Student: The target is a surface antigen domain-containing protein from Ramlibacter.

Target sequence: MQPLAWTLLAGLGVACPLAWSQGVRSAQDTPLAMFDDEDIRLMQGAIQQALDSGQRVEWRNDKTRSRGTATPSPAATENCRNLAVENRHKSKVGNMKYQFCKVDGTWKAVS

Starting minibinder: MSKEELLKEMREFLEILEKAREEGKELSDFDLPSVKSQRIYAMVMEISPTAVNVDQQIEALKKLIEEVESQ

The predicted pose of the binder on its target:
């Protein structure tokens, strides 16, 4: 994909691109690329806990200067929850939005 | 991490997705084998949050690989 199709200013003429530009620039520039194995386990645990409890969960790893939050909110369908995930590694920030639905006792990402 | 390490993780996860598709399965039918797979899955969901099945996840990951390779 040409970098110009993803230009830094592609969203200047459109009011809604803020969410679009926050989470997708380059895979190497996201906190996820910098997380160590423990960071990934902490992030996944926080996501699971947030989905199960319906409450915001935070995690932190001082070794890597990484942290994040998983914030659930109601979805239109009763067996589903929206999840906003913020990840940080030092000064880098990434944001993801998911919808999970519980199917056969397991949370599955559906959007 | 290095570009080559990232691409290696991405290609390994692509193999997992392609095997799942061959078997008519979704990721929810598998325990992901490593933390590296979980990292790449999270990246796919960050870039393509609407990729809800294996076919869509494969396409999203292929685009991600192409982007990294071009850098």
């Amino acid at each position: 994909m040409q970098p110009l199709a993803w230009t830094l200013l592609a969203g200047l003429g459109v009011a809604c691109p803020l969410a679009w530009s926050q989470g997708v620039r380059s895979a190497q520039d996201t906190p996820l690329a910098m997380f160590d194995d423990e960071d990934i386990r902490l992030m996944q645990g926080a996501i699971q806990q947030a989905l199960d409890s319906g409450q915001r969960v935070e995690w932190r790893n001082d070794k890597t200067r990484s942290r994040g939050t998983a914030t659930p909110s109601p979805a239109a369908t009763e067996n589903c929850r929206n999840l906003a995930v913020e990840n940080r590694h030092k000064s880098k920030v990434g944001n993801m939005k998911y919808q999970f639905c519980k199917v056969d006792g397991t949370w599955k990402a559906v959007s | 991490m290095s570009k080559e390490e990232l691409l290696k993780e991405m290609r390994e996860f692509l193999e997992i997705l392609e095997k799942a598709r061959e078997e008519g399965k979704e990721l929810s039918d598998f325990d992901l084998p490593s933390v590296k797979s979980q990292r790449i899955y999270a990246m796919v969901m960050e870039i393509s949050p609407t990729a809800v099945n294996v076919d869509q996840q494969i396409e999203a990951l292929k685009k991600l690989i192409e982007e990294v390779e071009s850098q």

All structures and binding effects here come from computation, not measurement.

What does S2A/V52T do to the binder?

Tutor: It is expected to leave affinity about the same. Both positions lie in loops. Residue 2 loses only a faint touch on target Q28, while T52 keeps valine's contact with target S111 but not V110. The starting design remains the running best.

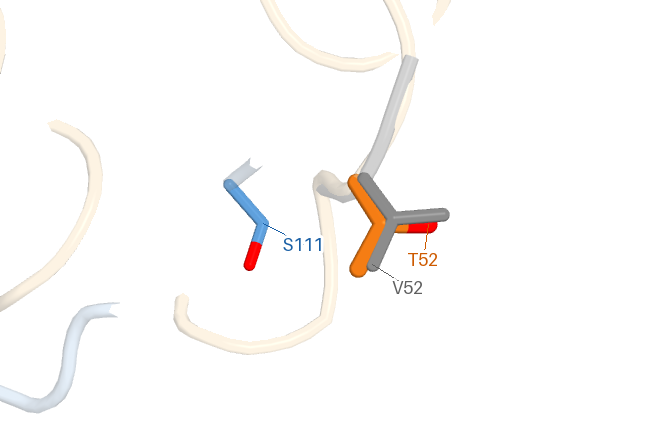
V52T beside target S111, with the old side chain gray, the new one orange and target residues blue. Dashes in these pictures mark polar contacts in a single prediction; the text counts only contacts that most of the models share.

Student: What about Y41W/E46H, in helix 2?

Tutor: That is expected to reduce affinity. Binder Y41 only grazed target A109, while E46 lay against target T30 and M96. The design cannot be placed reliably, so contacts don't reveal which change matters.

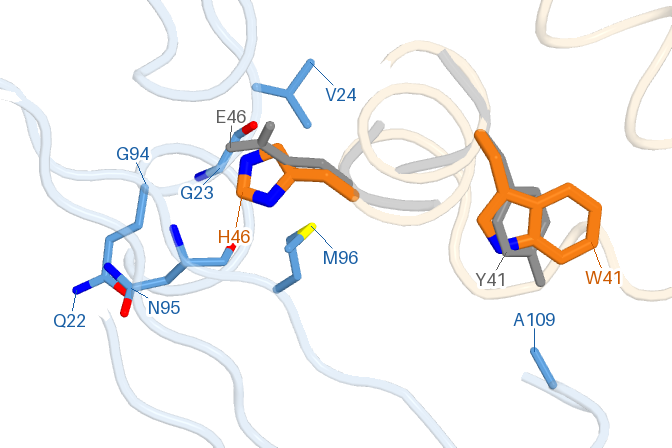
Y41W/E46H laid onto the earlier pose, near target G94, M96 and A109.

Student: And Q38K/A42M, in the same helix?

Tutor: Lower affinity is expected. K38 still meets target Q44, but residue 42 trades target L32 for target M43. The binder shifts, and its M45 leaves target Y98. Methionine may be too large for alanine's space.

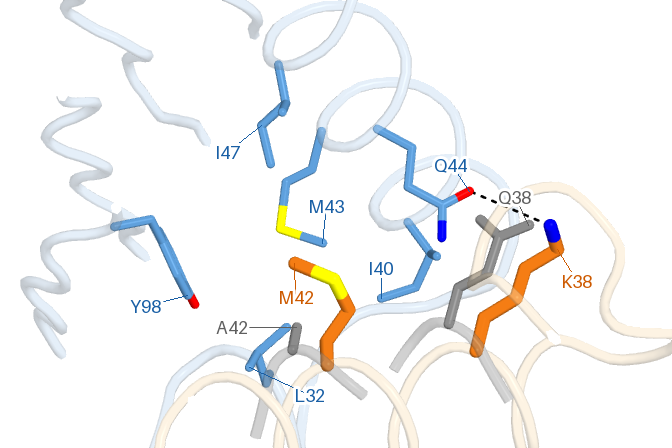
Q38K/A42M with target L32, M43 and Q44.

Student: How does E46R/P49K fare?

Tutor: It is expected to reduce affinity greatly, and no dependable pose emerges. It reverses the charge beside target T30 and M96 and replaces a loop proline that brushed target K97 and S111. Added positive charge or a looser loop could be responsible.

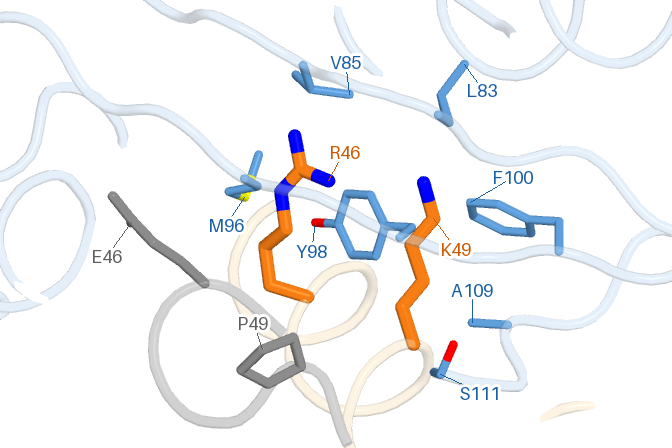
E46R/P49K laid onto the earlier pose, near target M96, Y98 and S111.

Student: What happens with L6M/E67I?

Tutor: A large drop in affinity is expected. L6, in helix 1, rested on target A27 and Q28, while E67, in helix 3, had no lasting contact. With the new pose uncertain, the cause is unclear.

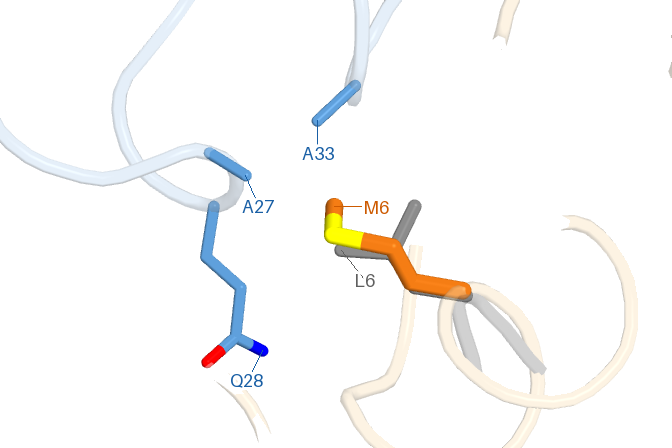
L6M laid onto the earlier pose, near target A27, Q28 and A33.

Student: And S70A/Q71S, at the C-terminus?

Tutor: This is expected to enhance affinity. Residue 70 makes no lasting contact in either form. The shorter S71 hydrogen-bonds to target Q28 instead of S26, and binder V68 now meets Q28 too, perhaps seating the end of helix 3 better. This becomes the running best.

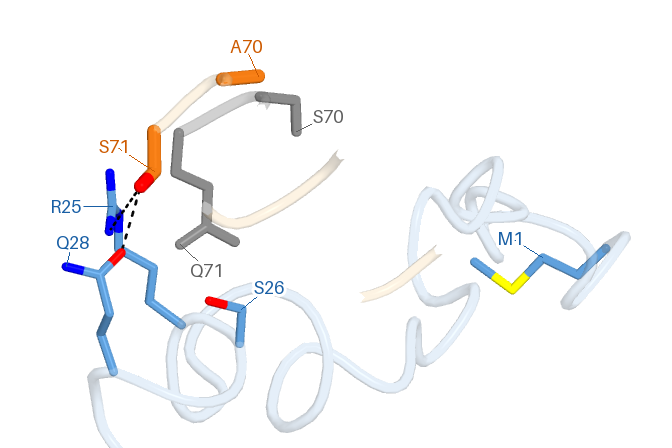
S70A/Q71S near target R25, S26 and Q28.

Student: What does A42S/M45K do in helix 2?

Tutor: Affinity is expected to rise. S42 keeps alanine's contact with target L32 and adds a hydrogen bond to target Y98. K45 lies along Y98 as methionine did, and also hydrogen-bonds to the backbone of target S111. Both seem to add polar bonds without sacrificing their own packing, and both carry forward in the running best.

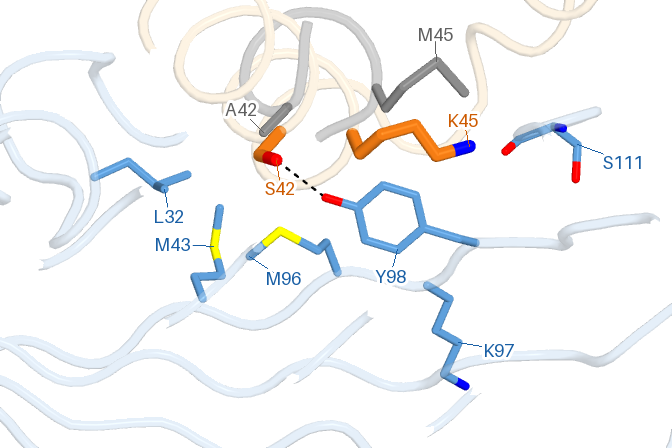
A42S/M45K with target L32, Y98 and S111.

Student: What about M1Q/V52E, in the loops?

Tutor: It is expected to reduce affinity sharply. Binder M1 had both packing and a backbone hydrogen bond with target A33, which Q1 merely skims. E52 loses a faint touch on target V110, and binder R39 loses its packing against target L32. Weaker anchoring of the N-terminus may contribute.

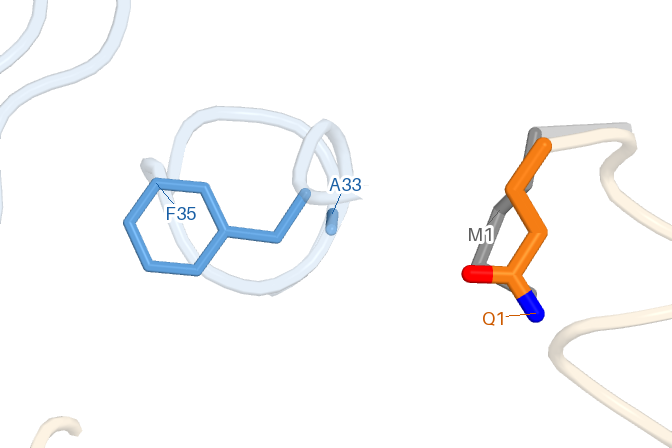
M1Q near target A33 and F35.

Student: And V35P/Q38E, in helix 2?

Tutor: Much weaker affinity is expected, with no trustworthy pose. V35 sat against target D37, I40 and R41, and Q38 against target I40 and Q44. Proline could distort the helix, and glutamate brings charge to a nonpolar isoleucine.

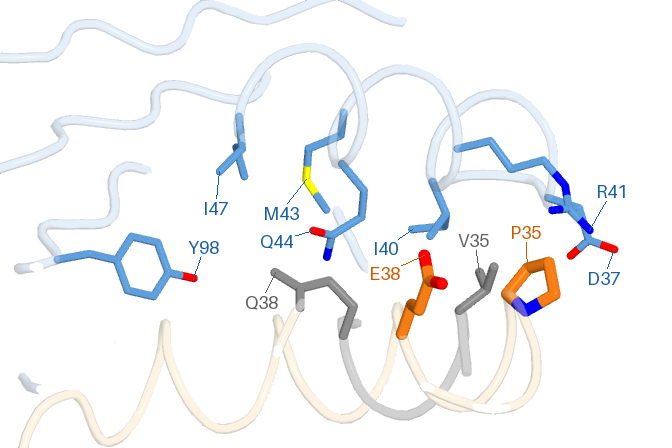
V35P/Q38E with target D37, I40, R41 and Q44.

Student: How about Q38I/I47L, also in helix 2?

Tutor: This is expected to enhance affinity greatly. The partners stay the same: target I40 and Q44 for residue 38, and target R25, A27 and T30 for residue 47. Binder D29, however, gains hydrogen bonds to target Q44 and Y98. A better nonpolar fit may let its loop settle, though neither change can take the credit alone. This is now the running best.

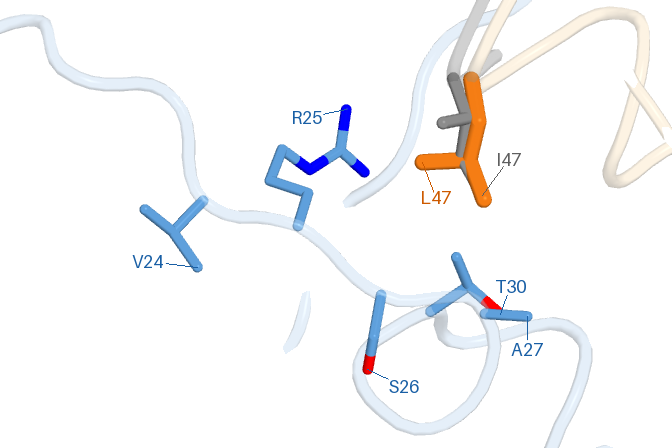
I47L with target R25, A27 and T30.

Student: What comes of L27Y/S42P?

Tutor: A steep fall in affinity is expected. Loop residue 27, previously without a steady partner, reaches target V110. But P42 leaves target L32, the binder shifts, and its D29 loses the bond to target Q44. Proline probably disturbs the middle of helix 2.

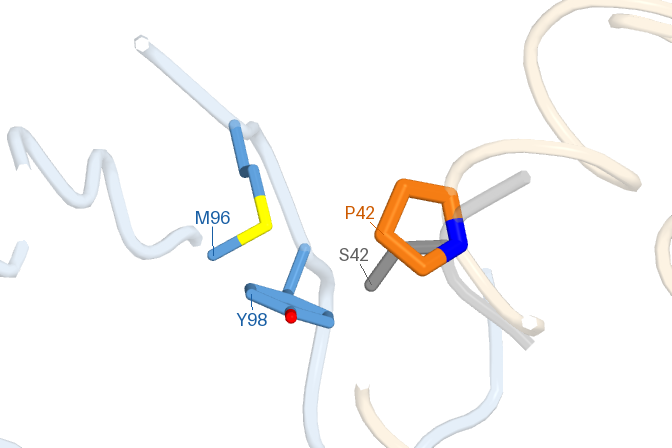
S42P beside target M96 and Y98, with the old binder laid onto the new pose.

Student: And L27W/V68T?

Tutor: It is expected to reduce affinity. W27 gains target A109, V110 and S111, yet binder S28 loses target K108 and A109, and D29 loses its bond to target Q44. In helix 3, T68 only brushes target Q28, where valine sat firmly. The large ring may pull its loop out of place.

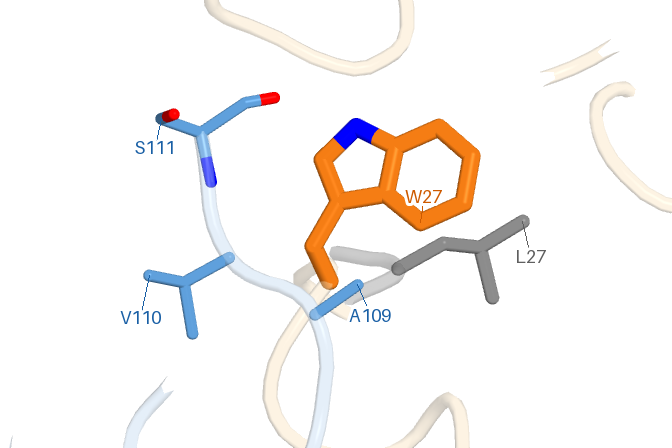
L27W against target A109, V110 and S111, with the old binder laid onto the new pose.

Student: What about M43Y/S71T?

Tutor: Affinity is expected to drop greatly, and the binder's placement becomes uncertain. Its M43, in helix 2, nestled against target L32 and A33, and S71 hydrogen-bonded to target Q28. A rigid ring may not fit where flexible methionine did.

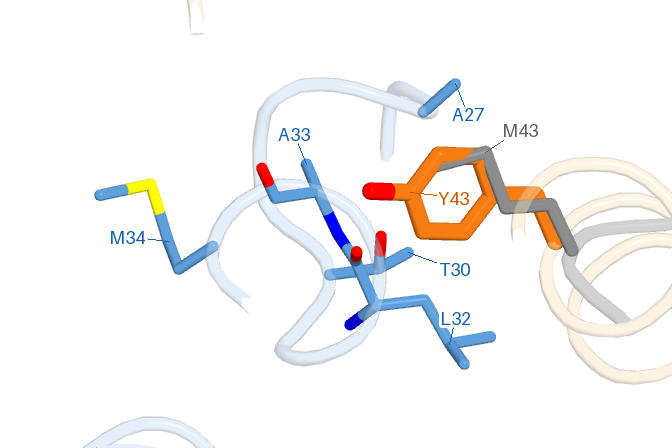
M43Y laid onto the earlier pose, near target A27, L32 and A33.

Student: And D29R/D31Q, in the loop before helix 2?

Tutor: That is expected to reduce affinity markedly. D29 bonded to target Q44 and Y98, and D31 formed a salt bridge with target K108. In a shifted pose, R29 pairs with target D104 and Q31 has no steady partner. The new salt bridge apparently cannot replace the old network.

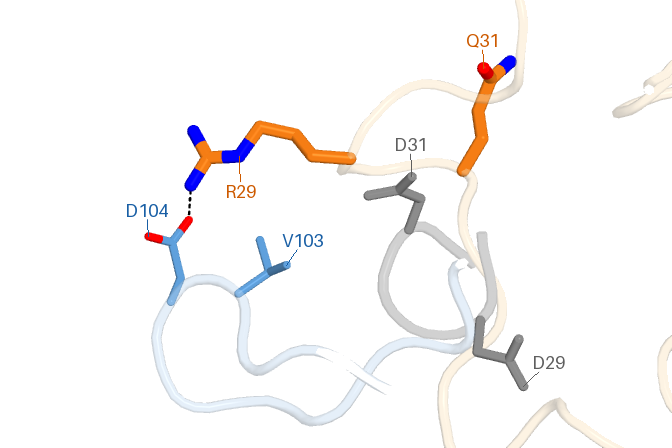
D29R/D31Q with target V103 and D104, the old binder laid onto the new pose.

Student: How does K3E/M43Q do?

Tutor: Reduced affinity is expected. Residue 3, in helix 1, grazes target Q28 either way. Q43 hydrogen-bonds to target A27 and T30 and keeps L32, but leaves A33, while binder D29 loses its bond to target Q44. The new polar bonds may not repay burying an amide.

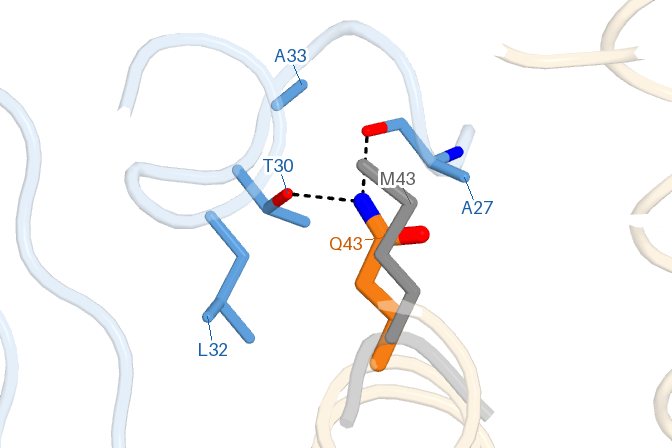
M43Q with target A27, T30, L32 and A33.

Student: What does F30Y/S42L do?

Tutor: It is expected to reduce affinity severely. Loop residue F30 filled a largely hydrophobic pocket of target Q44, I47, Q48, L51, F100 and W107. Y30 keeps none of that, making only a backbone hydrogen bond to target K108. L42 swaps target L32 and M96 for M43 and Y98. The pocket may reject a hydroxyl, or leucine's bulk may displace the loop.

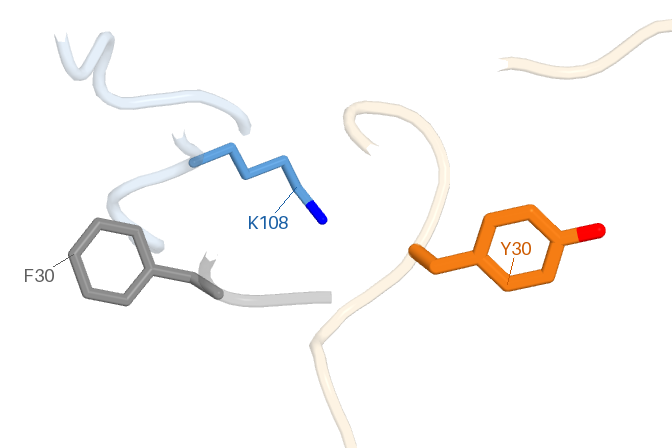
F30Y near target K108, with the old binder laid onto the new pose.

Student: And L6A/V68Q?

Tutor: A large loss of affinity is expected. A6 no longer reaches target A27 and Q28, and residue 68 keeps only a faint contact with that glutamine. Helices 1 and 3 probably need nonpolar bulk to hold this target segment.

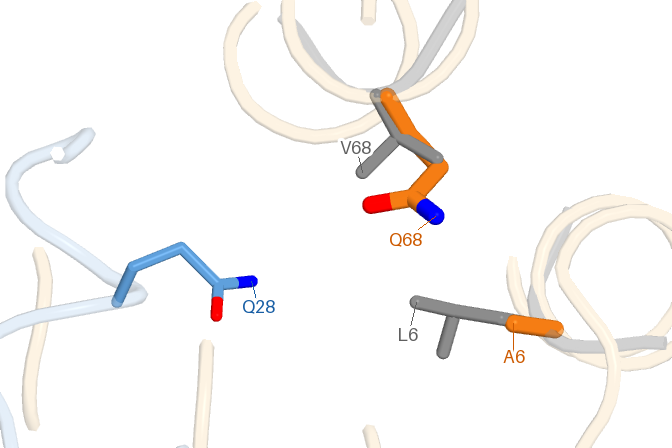
L6A/V68Q around target Q28, with the old binder laid onto the new pose.

Student: What about E46L/L47H, in helix 2?

Tutor: It is expected to reduce affinity substantially. E46 formed a salt bridge with target R25 and touched T30 and G94, whereas L46 meets only target M96. H47 loses leucine's contacts with target R25, A27 and T30, and the binder shifts. Losing both the charge pair and the packing likely loosens this end of the helix.

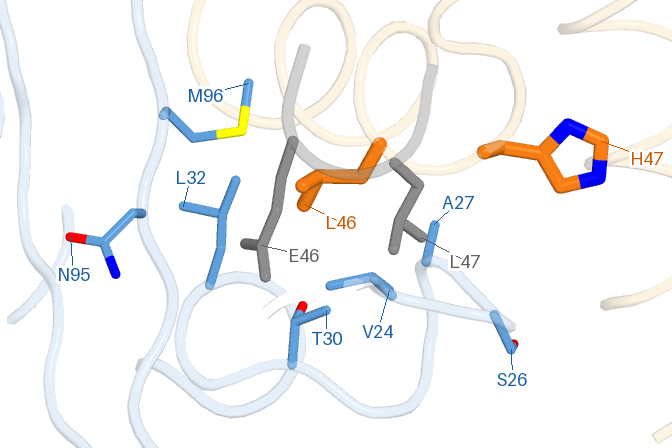
E46L/L47H near target A27, T30 and M96.

Student: Which design is best overall, and what does this target want?

Tutor: The best carries Q38I/A42S/M45K/I47L/S70A/Q71S. It has a confidently predicted interface and is expected to enhance affinity greatly over the start.

Final sequence: MSKEELLKEMREFLEILEKAREEGKELSDFDLPSVKSIRIYSMVKELSPTAVNVDQQIEALKKLIEEVEAS

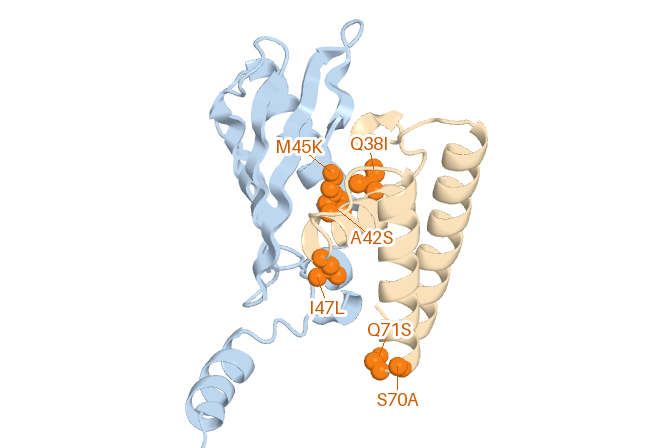
The final complex, with the target pale blue, the binder pale orange and changed side chains as orange spheres.

Tutor: Changes came in pairs, so single-position preferences are inferences. Along binder helix 2, the predictions favor nonpolar V35 and I38 against target I40, M43 against target L32 and A33, and L47 against target A27 and T30. They favor a small residue at 42, R39 bonding to the backbone of target L32 and F35, K45 reaching target S111, and acidic E46 opposite target R25.

In the binder's preceding loop, they favor F30 in the hydrophobic pocket, flanked by D29 for target Q44 and Y98 and D31 for target K108. Binder M1 holds target A33, while L6, V68 and a short, polar S71 surround target Q28.

The predictions argue against prolines in helix 2, bulk at 42, large rings at 27, tyrosine at 30, tyrosine or glutamine at 43, and removing the acids at 29, 31 or 46. New contacts tend not to pay when they displace established ones.